User: The target is the DNA mismatch repair protein MutT from Sphingobacteriaceae, possibly one domain of it: MNQEIRILHTAGLVVIKEGKILLAFSGNKKAWYLPGGKIDSGETSHQAIQREIDEELNIKMNPDLLKFYCHITAPAFGEENNLVMEQDCFIYDLTEKIAASNEIDEVGYFDLETYLQEPAQVPGVLTLFAKLEEDGLLKSIFSN
The starting design is a 74-residue minibinder: MLDIEEAFLKLSEQGYTNEEIEQGLALYVVLYRIKNGNFTLEEIEEAARKVFPNKDEETIERYIKAGKKAFLLR

In silico complex, binder last:
């Protein structure tokens, strides 16, 4: 029985268009995640998000347009190792074209209602939706 | 706000599966942010049905139990 918590430090990109956020599909986890990934040794989260988006979406972002938005702590999805994600989220006004890569099967824009229809809900993504609703950046389904 | 790392460990020690902890803590955090910390155990049940509309009842109940346990840890 493993009682130890393991921490995954990540950076994530928040792209909001017409009431929806950009997500990327992970074939390994069979779930939609915020674009981004693990922060490598010696990187800041600001550096990590630029590298990950270049790798995943084939986009060289303008780093002056990355704006730190929030930090999210959430359970990791589908892990056996008591893994908790610590994620720095950056808002970016994306005007570049997106090209899917071998590591990302596809991308899509989701509002929360559409996301909840997916077979799997990633805790970090749910937390981000809630934060965006709290801040008035997306419609709330809880505040009827 | 609940310390997510500590809550994960405590729920794991009590025998909840990782899936139950992942989804139960997600429910708690979502409600906490939307309700500014002012919510009830009943609201966890209501939220679970909104968050997991395509899960069967047995699965939703497992997630509710974990979310309620997280609420009681705070």
């Amino acid at each position: 029985m493993n009682q130890e918590i393991r921490i995954l430090h990540t950076a994530g990109l928040v792209v909001i268009k017409e009431g929806k956020i950009l997500l990327a599909f992970s074939g390994n986890k069979k779930a939609w995640y915020l674009p981004g990934g693990k922060i490598d040794s010696g990187e800041t989260s600001h550096q990590a998000i630029q590298r990950e988006i270049d790798e995943e979406l084939n986009i060289k972002m303008n780093p002056d347009l990355l704006k730190f938005y929030c930090h999210i702590t959430a359970p990791a999805f589908g892990e056996e190792n008591n893994l908790v994600m610590e994620q720095d989220c950056f808002i970016y006004d994306l005007t570049e074209k997106i090209a899917a890569s071998n590591e990302i099967d596809e991308v899509g824009y989701f509002d929360l209602e559409t996301y909840l229809q997916e077979p799997a809900q990633v805790p970090g993504v749910l937390t981000l939706f809630a934060k965006l609703e709290e801040d008035g950046l997306l419609k709330s389904i809880f505040s009827n | 706000m609940l310390d997510i790392e500590e809550a994960f460990l405590k729920l794991s020690e009590q025998g909840y599966t990782n899936e139950e902890i992942e989804q139960g803590l997600a429910l708690y955090v979502v409600l906490y942010r939307i309700k500014n910390g002012n919510f009830t155990l009943e609201e966890i049940e209501e939220a679970a049905r909104k968050v997991f509309p395509n899960k069967d009842e047995e699965t939703i109940e497992r997630y509710i139990k974990a979310g309620k346990k997280a609420f009681l840890l705070r």
How does it sit?

Expert: Binder helix 1 lays I4, E5, F8 and L9 against the target's N-terminal stretch and strands around P75 and V84. Helix 2 runs from the target's A76–E80 loop to its helix bearing A130. Helix 3 and the following loop reach target F142 and L116–P119. Every structure and outcome here is computed, not measured.

User: What does E22W+R33D+A47I do?

Expert: It ranks far worse, with no dependable placement on the target. Binder E22 had hydrogen-bonded to the target's G78 backbone, R33 paired with target E134, and A47 grazed F142. Aspartate might repel E134, but no single change can be blamed.

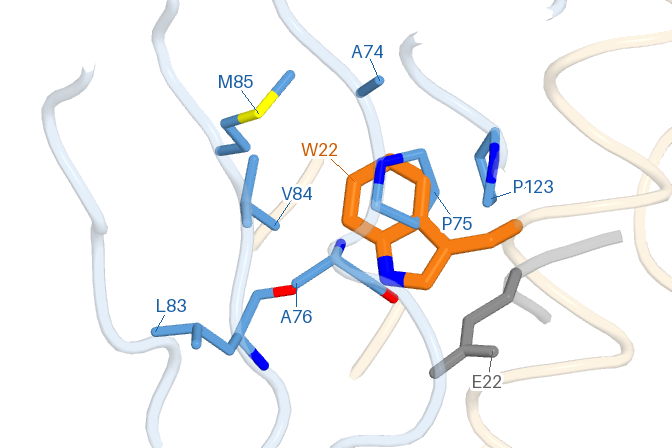
E22W overlaid on the earlier pose near target P75 and A76, with the old side chain gray, the new orange and target residues blue. In every panel, a dashed line is a polar contact in that particular model; a bond that most other predictions lack is treated as absent in the text.

User: And E22V alone?

Expert: This also scores far below the start, and its position is uncertain. Valine is short and cannot hydrogen-bond through its side chain, so it probably gives up the hold on target G78.

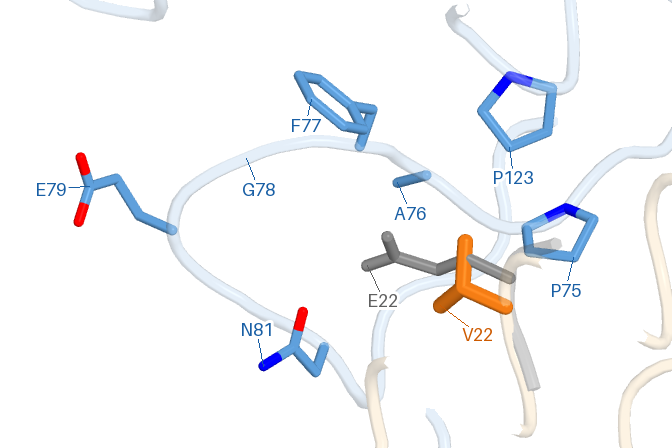
E22V beside target P75 through E79.

User: What about K55M?

Expert: It ranks far worse, and no reliable complex emerges. The binder's lysine bonded to the backbone of target P119. Methionine has similar reach but no amino group to donate that bond, which may explain the drop.

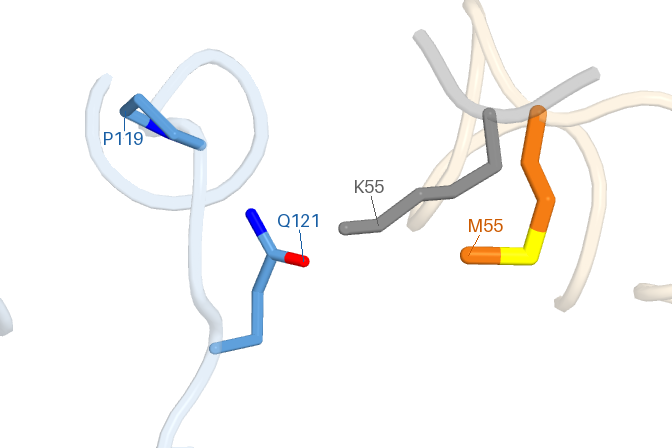
K55M laid onto the earlier pose, with target P119 and Q121.

User: How does Q23E fare?

Expert: Far below the start, without a trustworthy fit. Binder Q23 bonded to the target's Q121 backbone. Glutamate keeps the shape but cannot donate a hydrogen bond, a likely problem if the partner is a carbonyl.

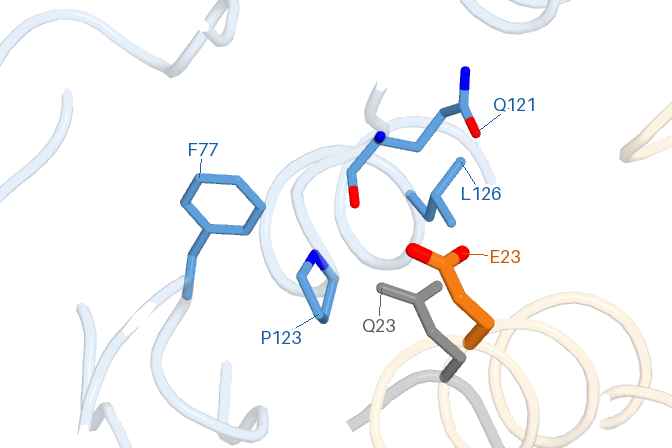
Q23E near target Q121 and P123.

User: What happens with I21L+I34D+K55R?

Expert: The trio ranks far worse and leaves the docking unresolved. Binder I21 only brushed target P75, I34 rested on A130 and F142, and K55 bonded to P119. Aspartate seems ill-suited to I34's nonpolar patch, though this round cannot isolate it.

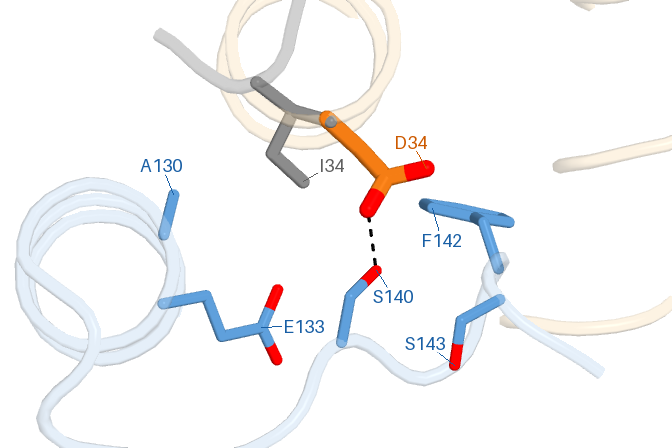
I34D near target A130, E133 and F142.

User: And L9Q+E13N+R33K?

Expert: Again the design scores far below the start, with no clear placement. Binder L9 and E13 both touched target Q3, and R33 formed the salt bridge to E134. Lysine keeps the charge with less reach, but any of these changes could matter.

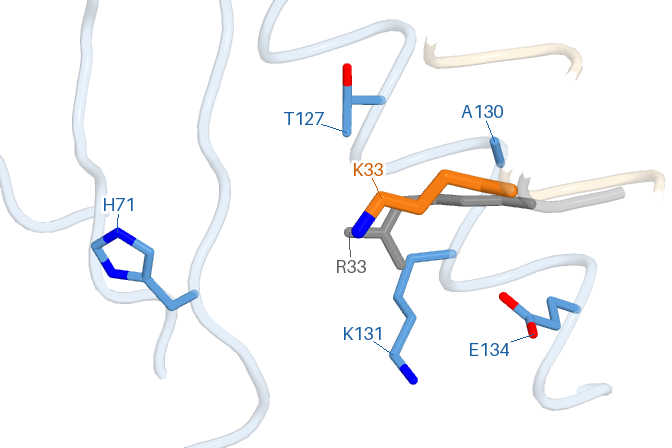
R33K near target K131 and E134.

User: What does L9M do?

Expert: It ranks about level, so the start remains the working design. Methionine still meets target I5 and lets go of Q3, a contact that appears dispensable.

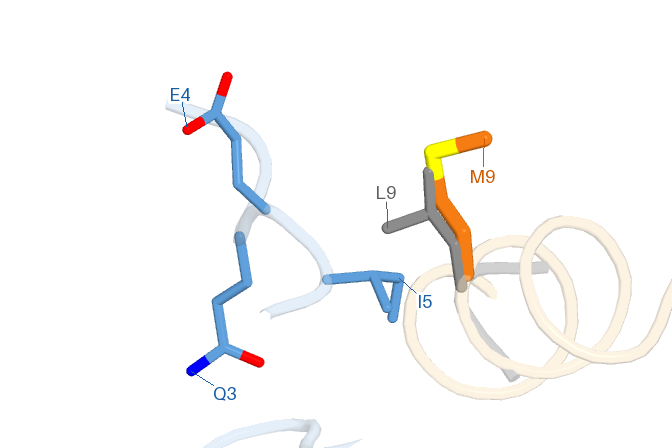
L9M beside target Q3, E4 and I5.

User: How about L9I+I34M+F52S?

Expert: That ranks far worse, and the prediction cannot place it firmly. The binder's L9 lay against target Q3 and I5, I34 against A130 and F142, and F52 hardly reached Q121. Losing the aromatic ring might unsettle the binder's own fold, but the cause is unresolved.

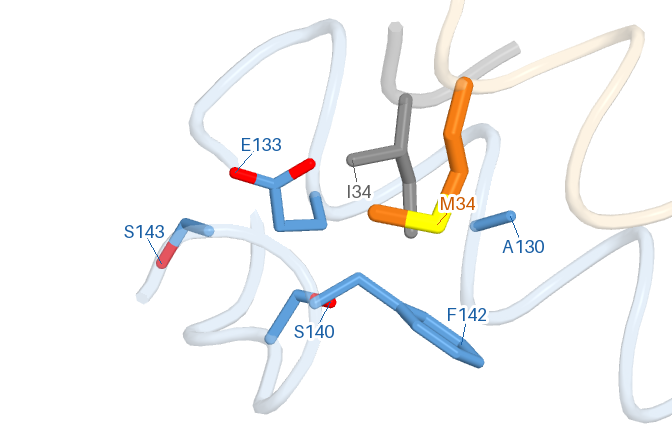
I34M near target A130 and F142.

User: And L9F?

Expert: The ranking hardly moves. The ring covers target Q3 and I5 as leucine did. Binder S12 gains a bond to Q3, while N18 loses its bond to target E79 and V51 leaves L126. Extra bulk here brings no evident benefit.

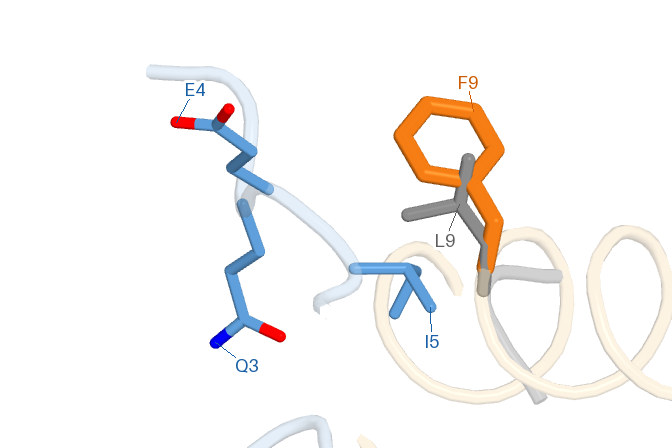
L9F beside target Q3 and I5.

User: What comes of V29Q?

Expert: It ranks far better and becomes the working design. Valine leaned on target T127, whereas glutamine hydrogen-bonds to the backbone of T73. A longer polar side chain plausibly anchors helix 2 to that strand. Binder I4 also gains contact with target V84, N18 with N81, and I34 with S143, while K50 leaves F142.

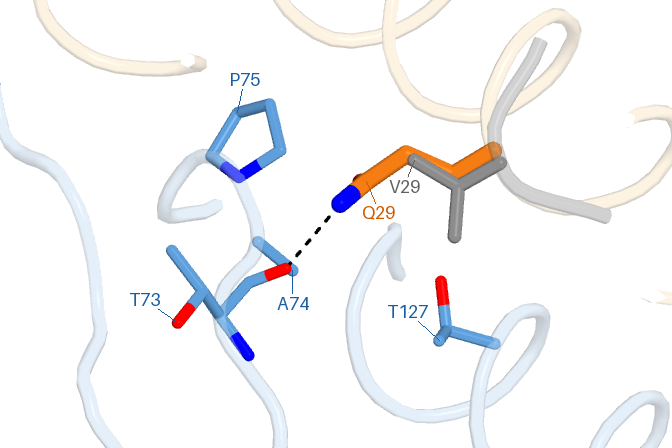
V29Q with target T73 and T127.

User: What does L9Q do now?

Expert: It scores level with the working design and is not kept. Glutamine retains target I5 but drops Q3, and binder K50 gains a backbone bond to target N144. This tolerance casts suspicion on E13N or R33K in the earlier combination, though the background differs.

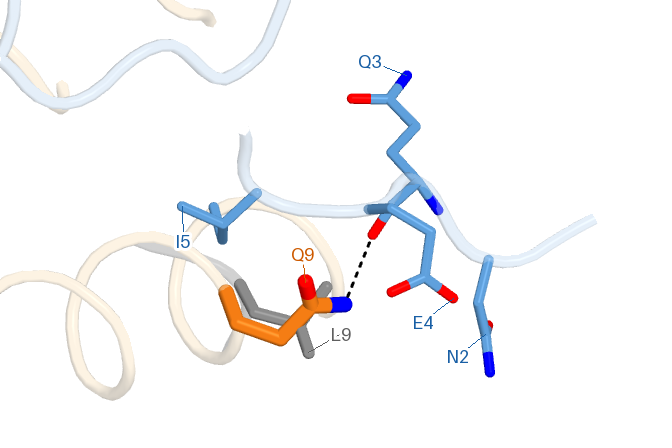
L9Q beside target N2 through I5.

User: And I4V+I34H+F52L?

Expert: Together they rank far worse, with no credible pose. Binder I4 had touched target T73 and V84, I34 the patch around F142, and F52 the side of the interface at Q121. Each change could disturb nonpolar packing, and their effects cannot be separated.

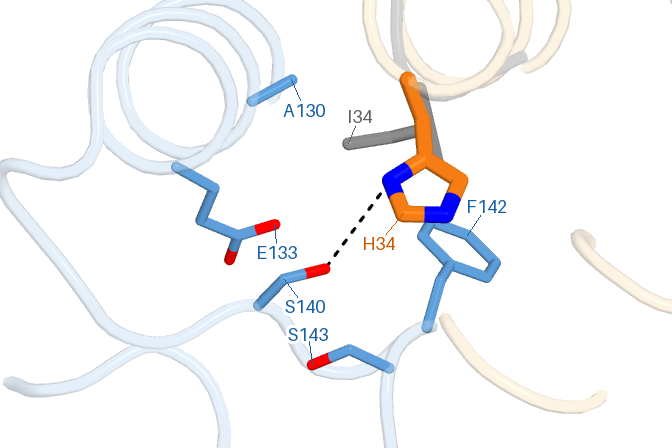
I34H near target A130, E133 and F142.

User: What about I34R?

Expert: It scores far below the working design. Arginine makes a salt bridge to target E133 and hydrogen bonds to S140 and the F142 backbone. It still touches F142 but loses A130 and S143. Isoleucine's compact fit apparently matters more than these exposed polar links.

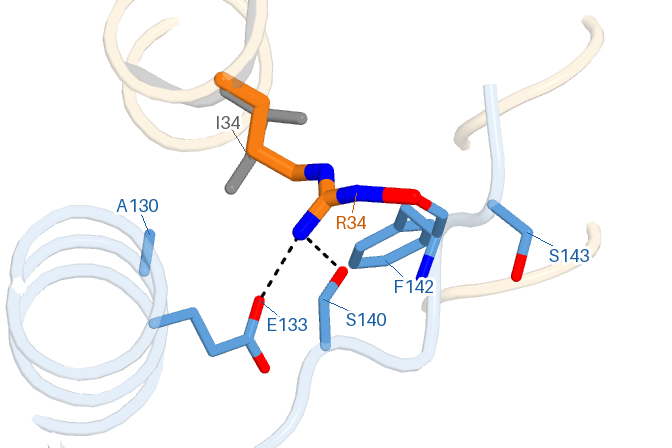
I34R among target A130, E133, S140 and F142.

User: How does S12K+A26V+R33H do?

Expert: Far worse in rank, and its placement is doubtful. Binder S12 skimmed target Q3 and N82, A26 sat against P123, and R33 paired with E134. Valine could crowd P123 and histidine could lose the salt bridge, but neither is tested alone.

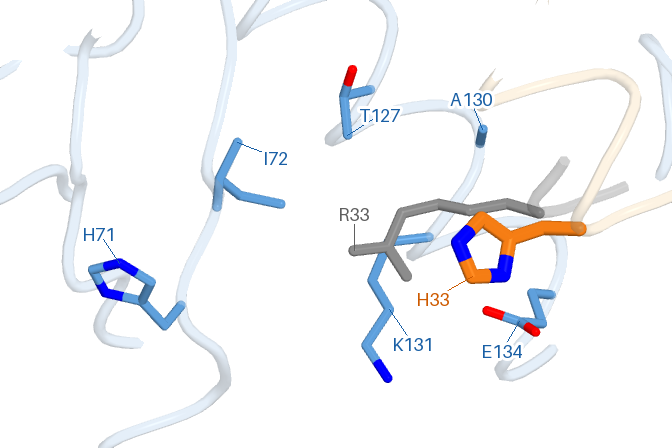
R33H superposed on the earlier pose, near target K131 and E134.

User: And V51L?

Expert: This ranks better and joins V29Q in the working design. Valine touched target L126, while leucine reaches L116 and F142, and binder K50 regains F142. The longer side chain probably fills this hydrophobic space more fully.

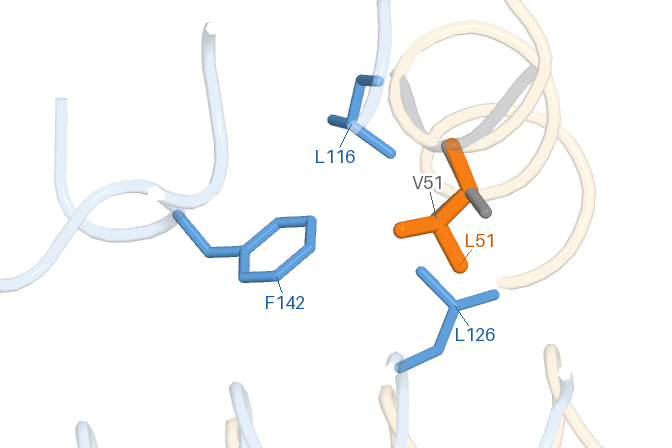
V51L among target L116, L126 and F142.

User: What does S12A do?

Expert: The ranking is essentially unchanged, so serine stays. Either residue only grazes target N82, suggesting the hydroxyl adds little here.

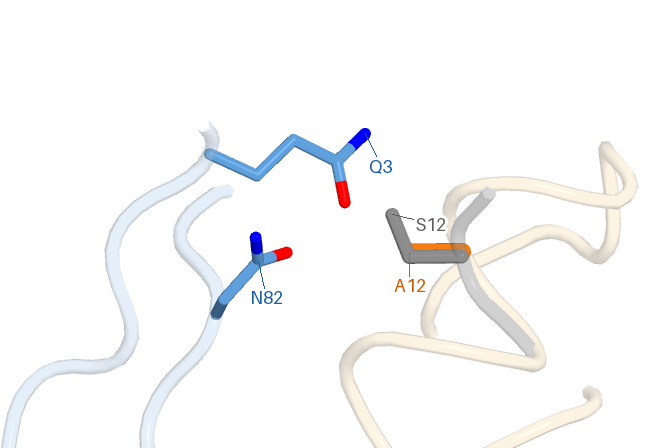
S12A near target Q3 and N82.

User: How about E22N?

Expert: It scores far below the working design. Asparagine keeps target P75 and bonds to the A76 backbone, but loses F77 and glutamate's bonds to G78 and E79. Binder N18 also loses its bonds to target E79 and N81, although A47 gains F142. As with valine, the side chain looks too short for this loop.

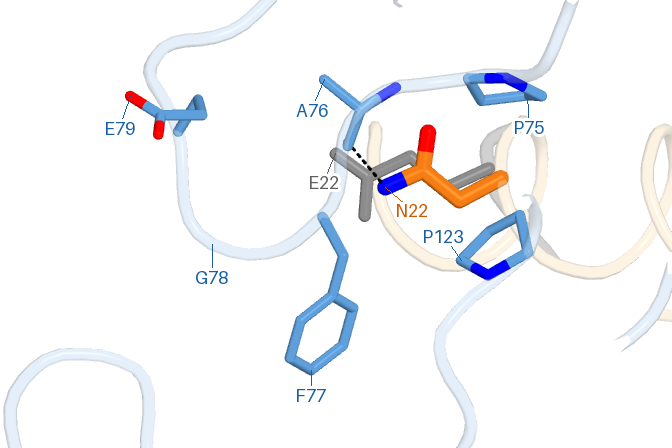
E22N beside target P75 through E79.

User: And I4L?

Expert: It ranks worse. Leucine keeps target T73 but trades V84 for A74. Binder F8 shifts from target P75 and N82 to L83, and L9 leaves Q3. The different branching seems to alter how helix 1 sits.

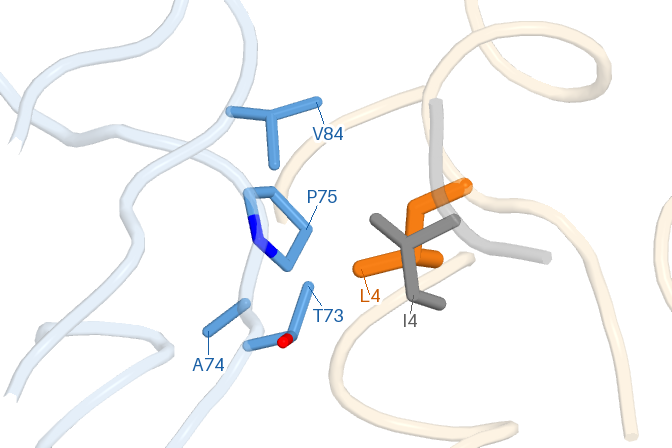
I4L near target T73, A74 and V84.

User: What does E6D+F8Y+E22Q do?

Expert: The combination scores above the working design and is kept. Binder position 6 has no lasting target contact either way. Y8 gives up target V84 but adds a bond to the N82 backbone. Q22 keeps glutamate's reach across P75–F77, bonding to the A76 and G78 backbones rather than G78 and E79. Binder N18 loses its bonds to target E79 and N81 but still touches N81. The tyrosine hydroxyl may help, as may removing a charge near the acidic loop, but neither is isolated.

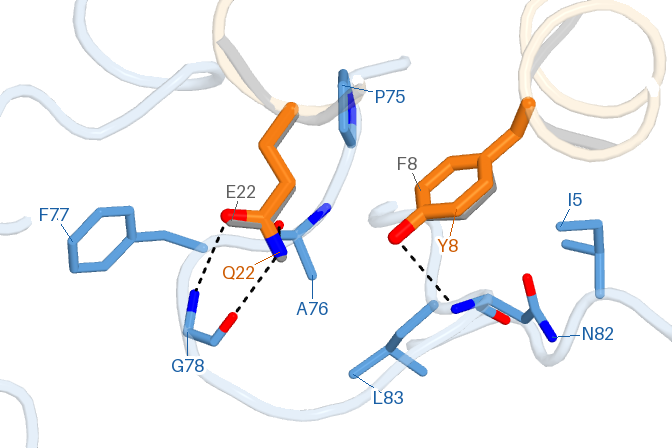
E22Q and F8Y with target I5, P75 through G78, and N82.

User: Which design ranks best overall?

Expert: The one carrying E6D+F8Y+E22Q+V29Q+V51L, which ranks far better than the start and has a confidently predicted interface: MLDIEDAYLKLSEQGYTNEEIQQGLALYQVLYRIKNGNFTLEEIEEAARKLFPNKDEETIERYIKAGKKAFLLR

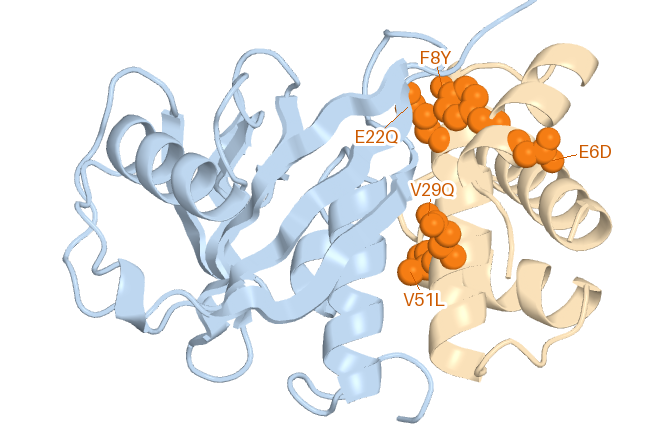
The final complex, target pale blue and binder pale orange, with changed side chains as orange spheres.

User: What does this target want from a binder?

Expert: The predictions favor polar side chains that reach the target's backbone. Binder Q29, bonding to target T73, is the clearest gain. Position 22 suits glutamate or glutamine along the target's P75–G78 stretch, and Q23 and K55 appear to need their donor groups for target Q121 and P119.

They also favor well-fitted nonpolar contacts: binder I4 against target T73 and V84, I34 against A130 and F142, and L51 by L116. An aromatic residue at binder position 8 and R33's salt bridge to target E134 persist, though neither is tested alone. Binder position 9 is forgiving, and 12 accepts alanine.

The changes to avoid in the binder are short side chains at 22, glutamate at 23, methionine at 55, leucine at 4 and arginine at 34, where added polar contacts do not make up for the predicted loss of fit.